How does a binder grip a surface where greasy side chains lie among charged ones? The target, a bacterial UPF0033 domain-containing protein, presents a nonpolar loop beside helices that mix hydrophobic, acidic and basic residues. Covering nonpolar groups is generally favorable, whereas stripping water from a charge has a cost.

The target sequence is: MDEEIKSKIDLRGVICPMNFVKTKLALEELAQGERLEVILDEGDPMLNVPRSLTAEGHRIVRVEPFDETSEQFRVVVEKG

The starting design, a 75-residue minibinder, is: FNSFEDFQRWYDETVRPHPKVPRFERNVEVFRREWDGVVDRLENGSPDREADERLESAMLVAMGAFQTMILDQIQ

A model of the two together, with the target as the first chain:
């Protein structure tokens, strides 16, 4: 079973907490078990968005640098 | 919180006295603008009321998460 991204959202430049709001709304469009890819800036977004998503019952499947700078991250979240 | 006004009151009383207040002012202003927009649409006619109700609900949840983030950094 290949991992498949159902939806993608780019939140670079979106500050907390609107970045969490937008991620939450994107996940509401998905069925349980479907996956969303989110691009987040380092710092407060990476500290707070994944934590808030886990608190909502979702699973963080993968976190990796978006590029060699590690200033932005690709986060794959599975709807719980 | 039951509204952004509750959050704003808490922020003004708890956070603004601290030296780090300017760090979050932009975050609060952006959120206030978005909140005011959704509330206005819900009161005066929303093209998609169900979507705006979901947005409002998501924003209320986000205020709690935001409060936690702020408190972690001013302590």

All structures and outcomes here come from computation, and none was measured in an experiment. Each variant makes one mutation in the binder and is compared with the reference, the best design up to that point. Target residues are always labelled as such.

Say we engineer F66→S into helix 3, where the phenylalanine rests against target P17. Is the prediction a gain, a loss, or no real change in binding?

Result: A loss. Serine hardly reaches target P17, and although binder A62 now meets that proline, binder M69 loses target C16. A small polar side chain probably leaves this nonpolar loop poorly covered.

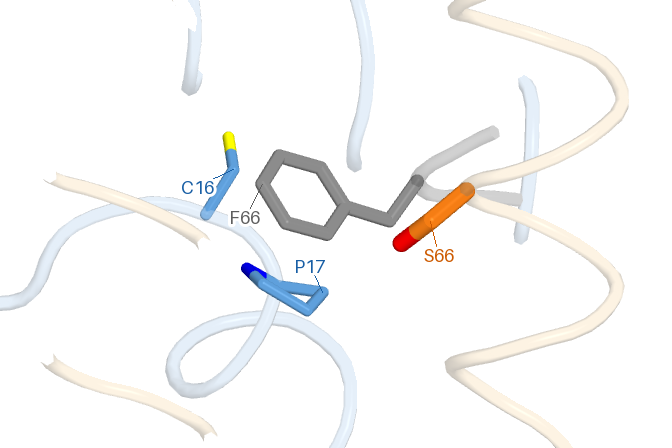
F66→S near target C16 and P17, with the old side chain gray, the new one orange and target residues blue. Dashes in these pictures mark polar contacts in a single prediction; the discussion ignores those that don't recur across predictions.

Is F66→L, replacing the same ring against target P17, harmful or helpful to the modelled complex?

Result: Helpful, and this variant becomes the reference. Leucine keeps the proline contact, while binder M59, V61 and A62 gain contacts with target M18, F20 and P17, respectively. A side chain that is smaller but, unlike serine, still hydrophobic may let helix 3 settle closer.

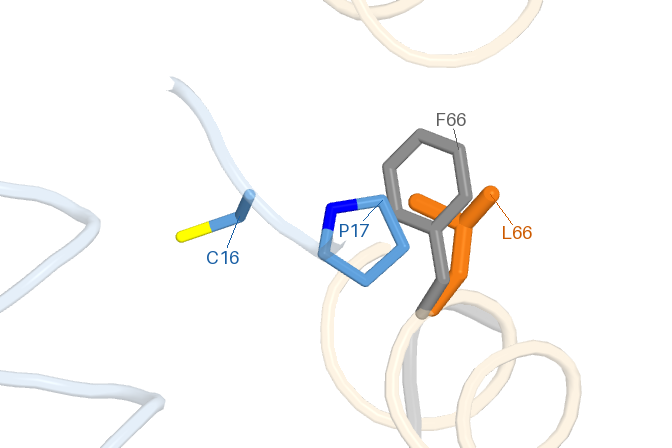
F66→L beside target C16 and P17.

In helix 2, binder F31 touches target P17 and M18. Is F31→L expected to make the binder stick better?

Result: Yes, predicted binding improves, and the mutation is carried forward. Leucine retains target P17 but gives up target M18. The contacts alone do not explain the gain, though leucine may fit the space more easily than a rigid ring.

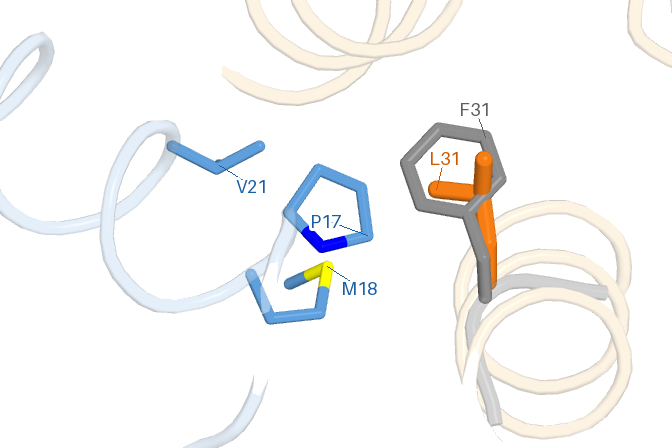
F31→L with target P17, M18 and V21.

Consider A58→V in helix 3, where alanine lies against target K24 and L25. Does it raise, lower, or preserve predicted binding?

Result: Lowers it. Valine keeps both contacts and adds target V21, but binder L55 loses target L25 and binder M59 loses target M18. The branched side chain seems to prop the helices apart at its neighbors' expense.

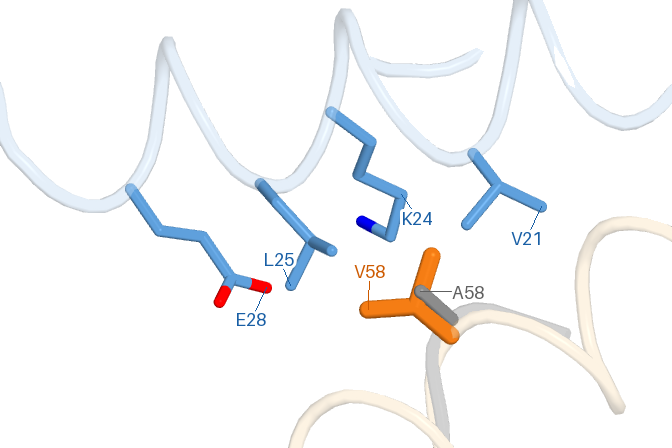
A58→V among target V21, K24, L25 and E28.

One turn along, binder A62 nestles against target P17 and F20. Does A62→L make for a better or a worse binder in the prediction?

Result: A far worse binder. The variant cannot be placed reliably on the target, so its contacts are unknown. Most likely, a space that suits a methyl group has no room for leucine.

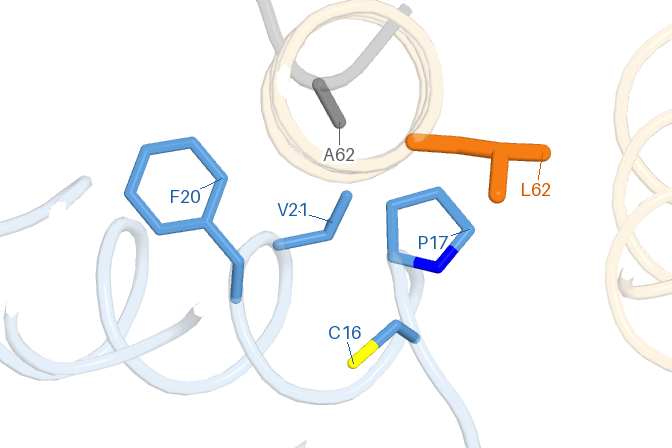
A62→L laid onto the reference's pose, with target C16, P17, F20 and V21.

D72→A removes a helix 3 carboxylate that forms a salt bridge with target R51: good idea or bad idea for binding?

Result: Neither, really. Predicted binding holds steady, and the reference stays. Alanine makes no lasting target contact, so the bridge apparently adds little, perhaps because water satisfies these charges about as well as they satisfy each other.

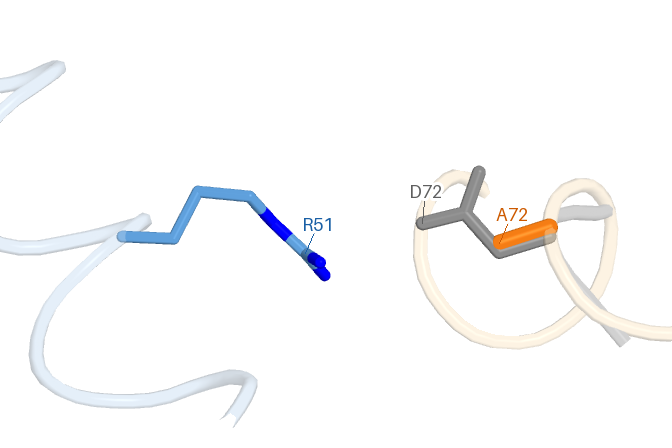
D72→A opposite target R51.

Say we introduce A58→Y, putting an aromatic ring where the methyl group meets target K24 and L25. Gain, loss, or no real change in computed binding?

Result: A large loss. Tyrosine keeps those contacts and hydrogen-bonds to target E28, which binder R54 now also lies against. However, binder L55 loses target L25 and binder A62 loses target F20. As with valine, added bulk probably disturbs the seating of the helix, and a new hydrogen bond does not compensate.

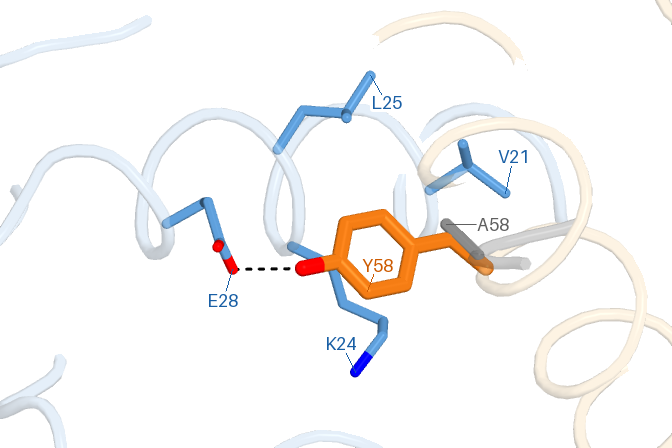
A58→Y among target V21, K24, L25 and E28.

The binder's own V21, in helix 2, has no consistent contact with the target. Is V21→A harmful or helpful to the modelled complex?

Result: Helpful, so it joins F66→L and F31→L in the reference. Alanine makes no consistent contact either, leaving the gain unexplained at the interface. An effect on how the binder's own helices fit together is possible.

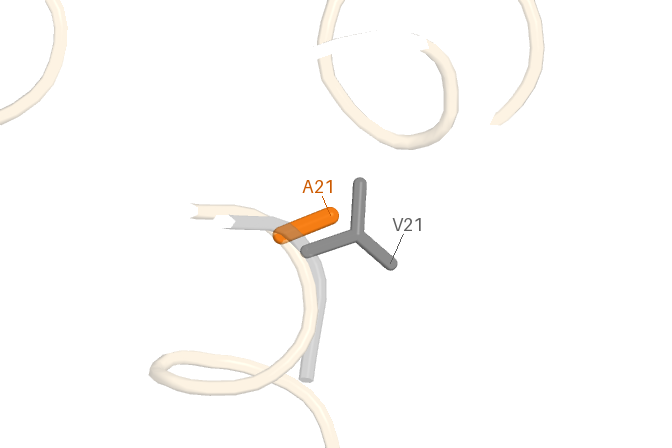
V21→A in the binder, with no target residue close enough to be drawn.

Near the end of helix 3, binder Q73 hydrogen-bonds to target D44. Does Q73→N make the binder hold on more tightly in the prediction?

Result: No, predicted binding stays roughly where it was, and glutamine is retained. The shorter amide no longer engages the target, suggesting that this hydrogen bond is dispensable.

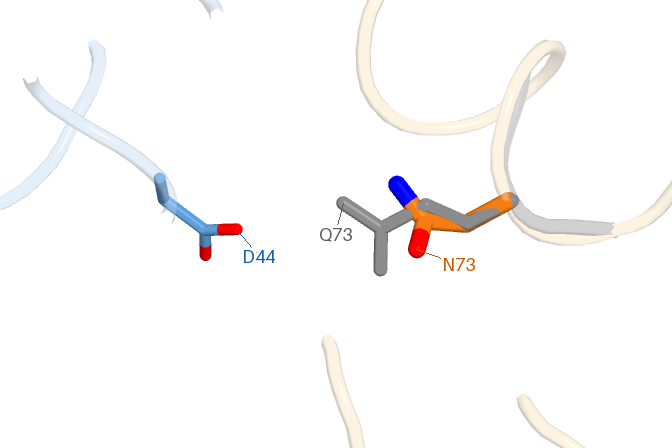
Q73→N near target D44.

Consider R26→L in helix 2, where arginine leans on target I15. Does it raise, lower, or preserve predicted binding?

Result: Preserves it, and the reference is unchanged. Leucine touches the same isoleucine. The contact probably relies on the hydrocarbon part of arginine, for which leucine can stand in.

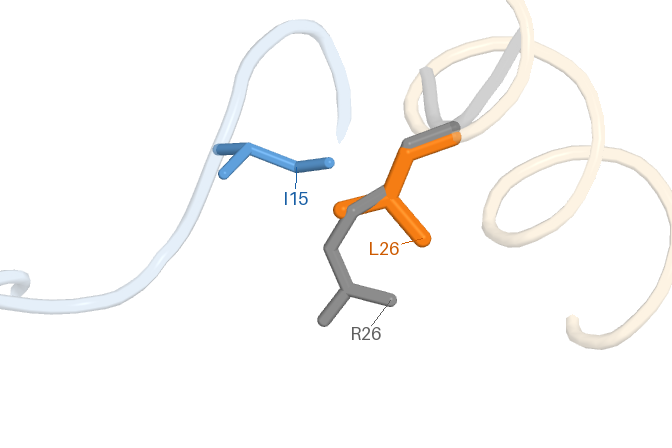
R26→L beside target I15.

Binder M69, in helix 3, spans target C16, D44 and N48. Would you expect M69→T to give a better or a worse binder?

Result: A worse binder, by prediction. Threonine touches and hydrogen-bonds to target N48 but loses the other partners, and the bond from binder Q73 to target D44 also disappears. Since Q73→N sheds that bond harmlessly, the loss of methionine's long, flexible reach is the likelier cause.

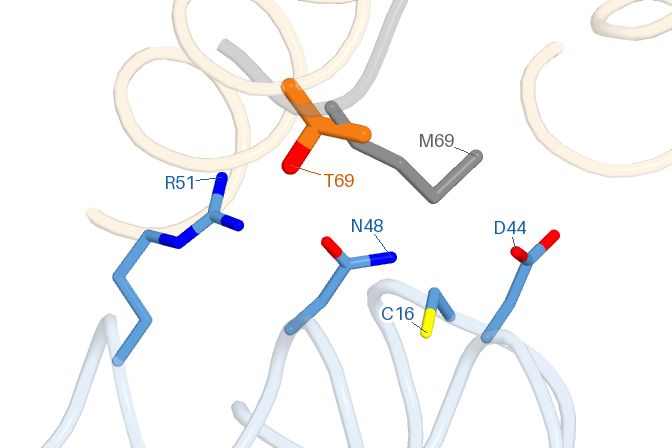
M69→T with target C16, D44, N48 and R51.

V61→Y enlarges a helix 3 residue that sits against target F20 and K24: good idea or bad idea for binding?

Result: Bad idea; predicted binding drops. Tyrosine keeps target K24 but loses target F20. The ring may be too large to occupy valine's place beside the phenylalanine.

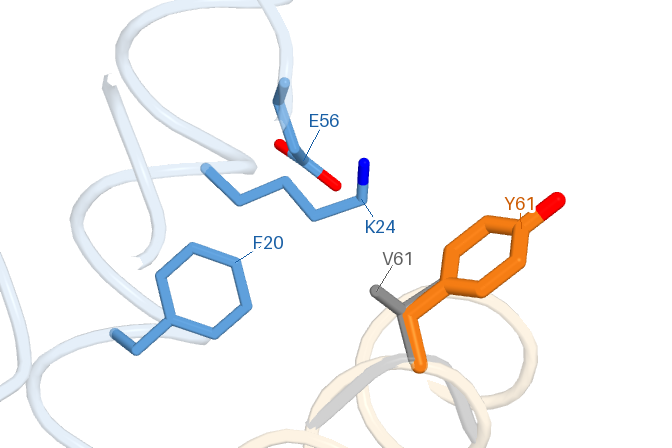
V61→Y near target F20, K24 and E56.

Say we build R54→L into helix 3, where arginine only grazes target L25 and E28. Gain, loss, or no real change in predicted binding?

Result: No real change, so arginine stays. Leucine just brushes target L25, while binder V30 picks up target M18. Position 54 seems too peripheral for this swap to matter.

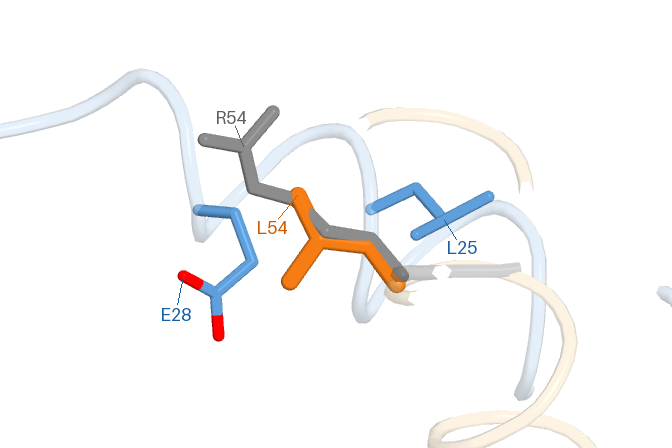
R54→L near target L25 and E28.

Is D72→Y, replacing the aspartate that pairs with target R51, harmful or helpful to the modelled complex?

Result: Neither; it is roughly neutral and is not carried forward. Tyrosine lies against the arginine in place of the salt bridge. Aromatic rings often associate with arginine, but alanine fares similarly here, so neither interaction appears to add much.

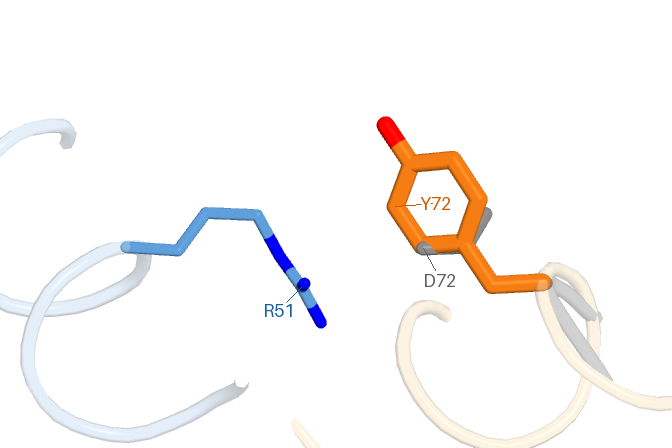
D72→Y opposite target R51.

D72→E lengthens that same acidic partner of target R51 by one carbon. Is the binder expected to stick better?

Result: No, computed binding stays about level, and aspartate remains. Glutamate preserves the salt bridge. Position 72 appears tolerant of changes in both length and charge.

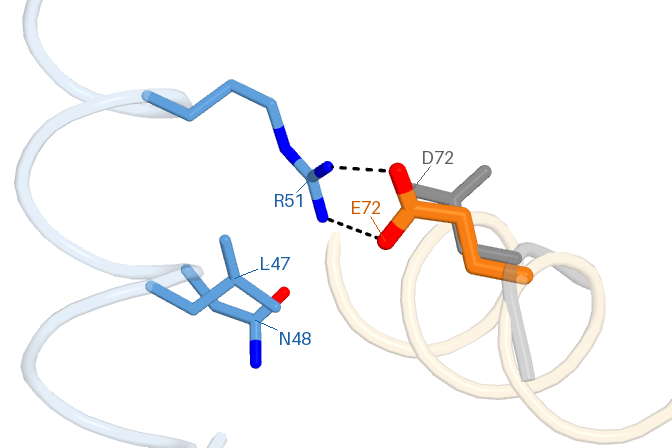
D72→E with target L47, N48 and R51.

Consider T68→V in helix 3, where threonine makes only glancing contact with target R51. Does it raise, lower, or preserve predicted binding?

Result: Preserves it, leaving the reference as it is. Valine has a similar shape and skims the same arginine, so the hydroxyl group probably contributes little.

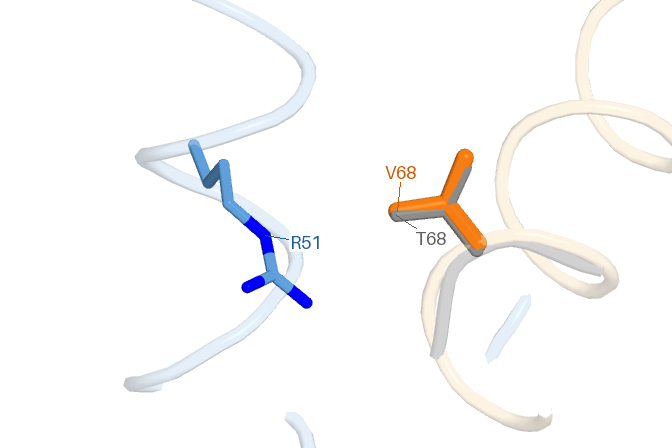
T68→V near target R51.

The best design overall carries F31→L, F66→L and V21→A. It ranks far above the starting design, and its interface is predicted with confidence.

Its sequence is: FNSFEDFQRWYDETVRPHPKAPRFERNVEVLRREWDGVVDRLENGSPDREADERLESAMLVAMGALQTMILDQIQ

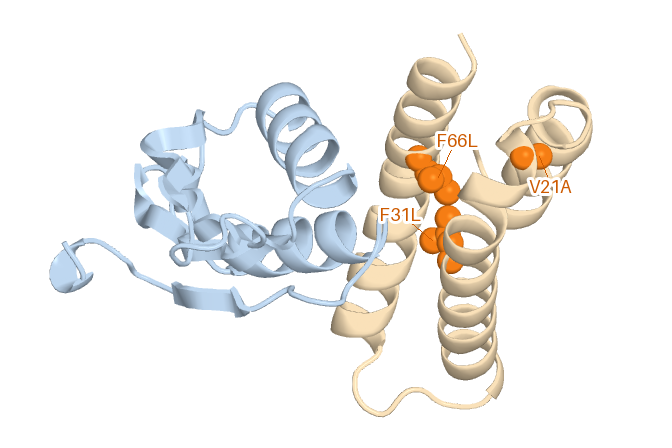
The whole final complex, with the target pale blue, the binder pale orange and the side chains that differ from the start as orange spheres.

For this target, the predictions favor closely fitted hydrophobic contact with the target's loop from I15 to P17 and the helix that follows it. Leucine is preferred to phenylalanine at binder positions 31 and 66, both against target P17. Alanine suits binder positions 58 and 62, compact valine at 61 meets target F20 and K24, and long methionine at 69 reaches from target C16 to target D44 and N48. Away from the interface, alanine is favored over valine at binder position 21, for reasons that remain unclear.

Binder positions 26, 54, 68, 72 and 73 tolerate the mutations tried, and the polar links to target R51 and D44 can each be given up at little predicted cost. What the predictions disfavor is added bulk at binder positions 58, 61 and 62 and short polar side chains at 66 and 69, even when the mutation brings a new hydrogen bond.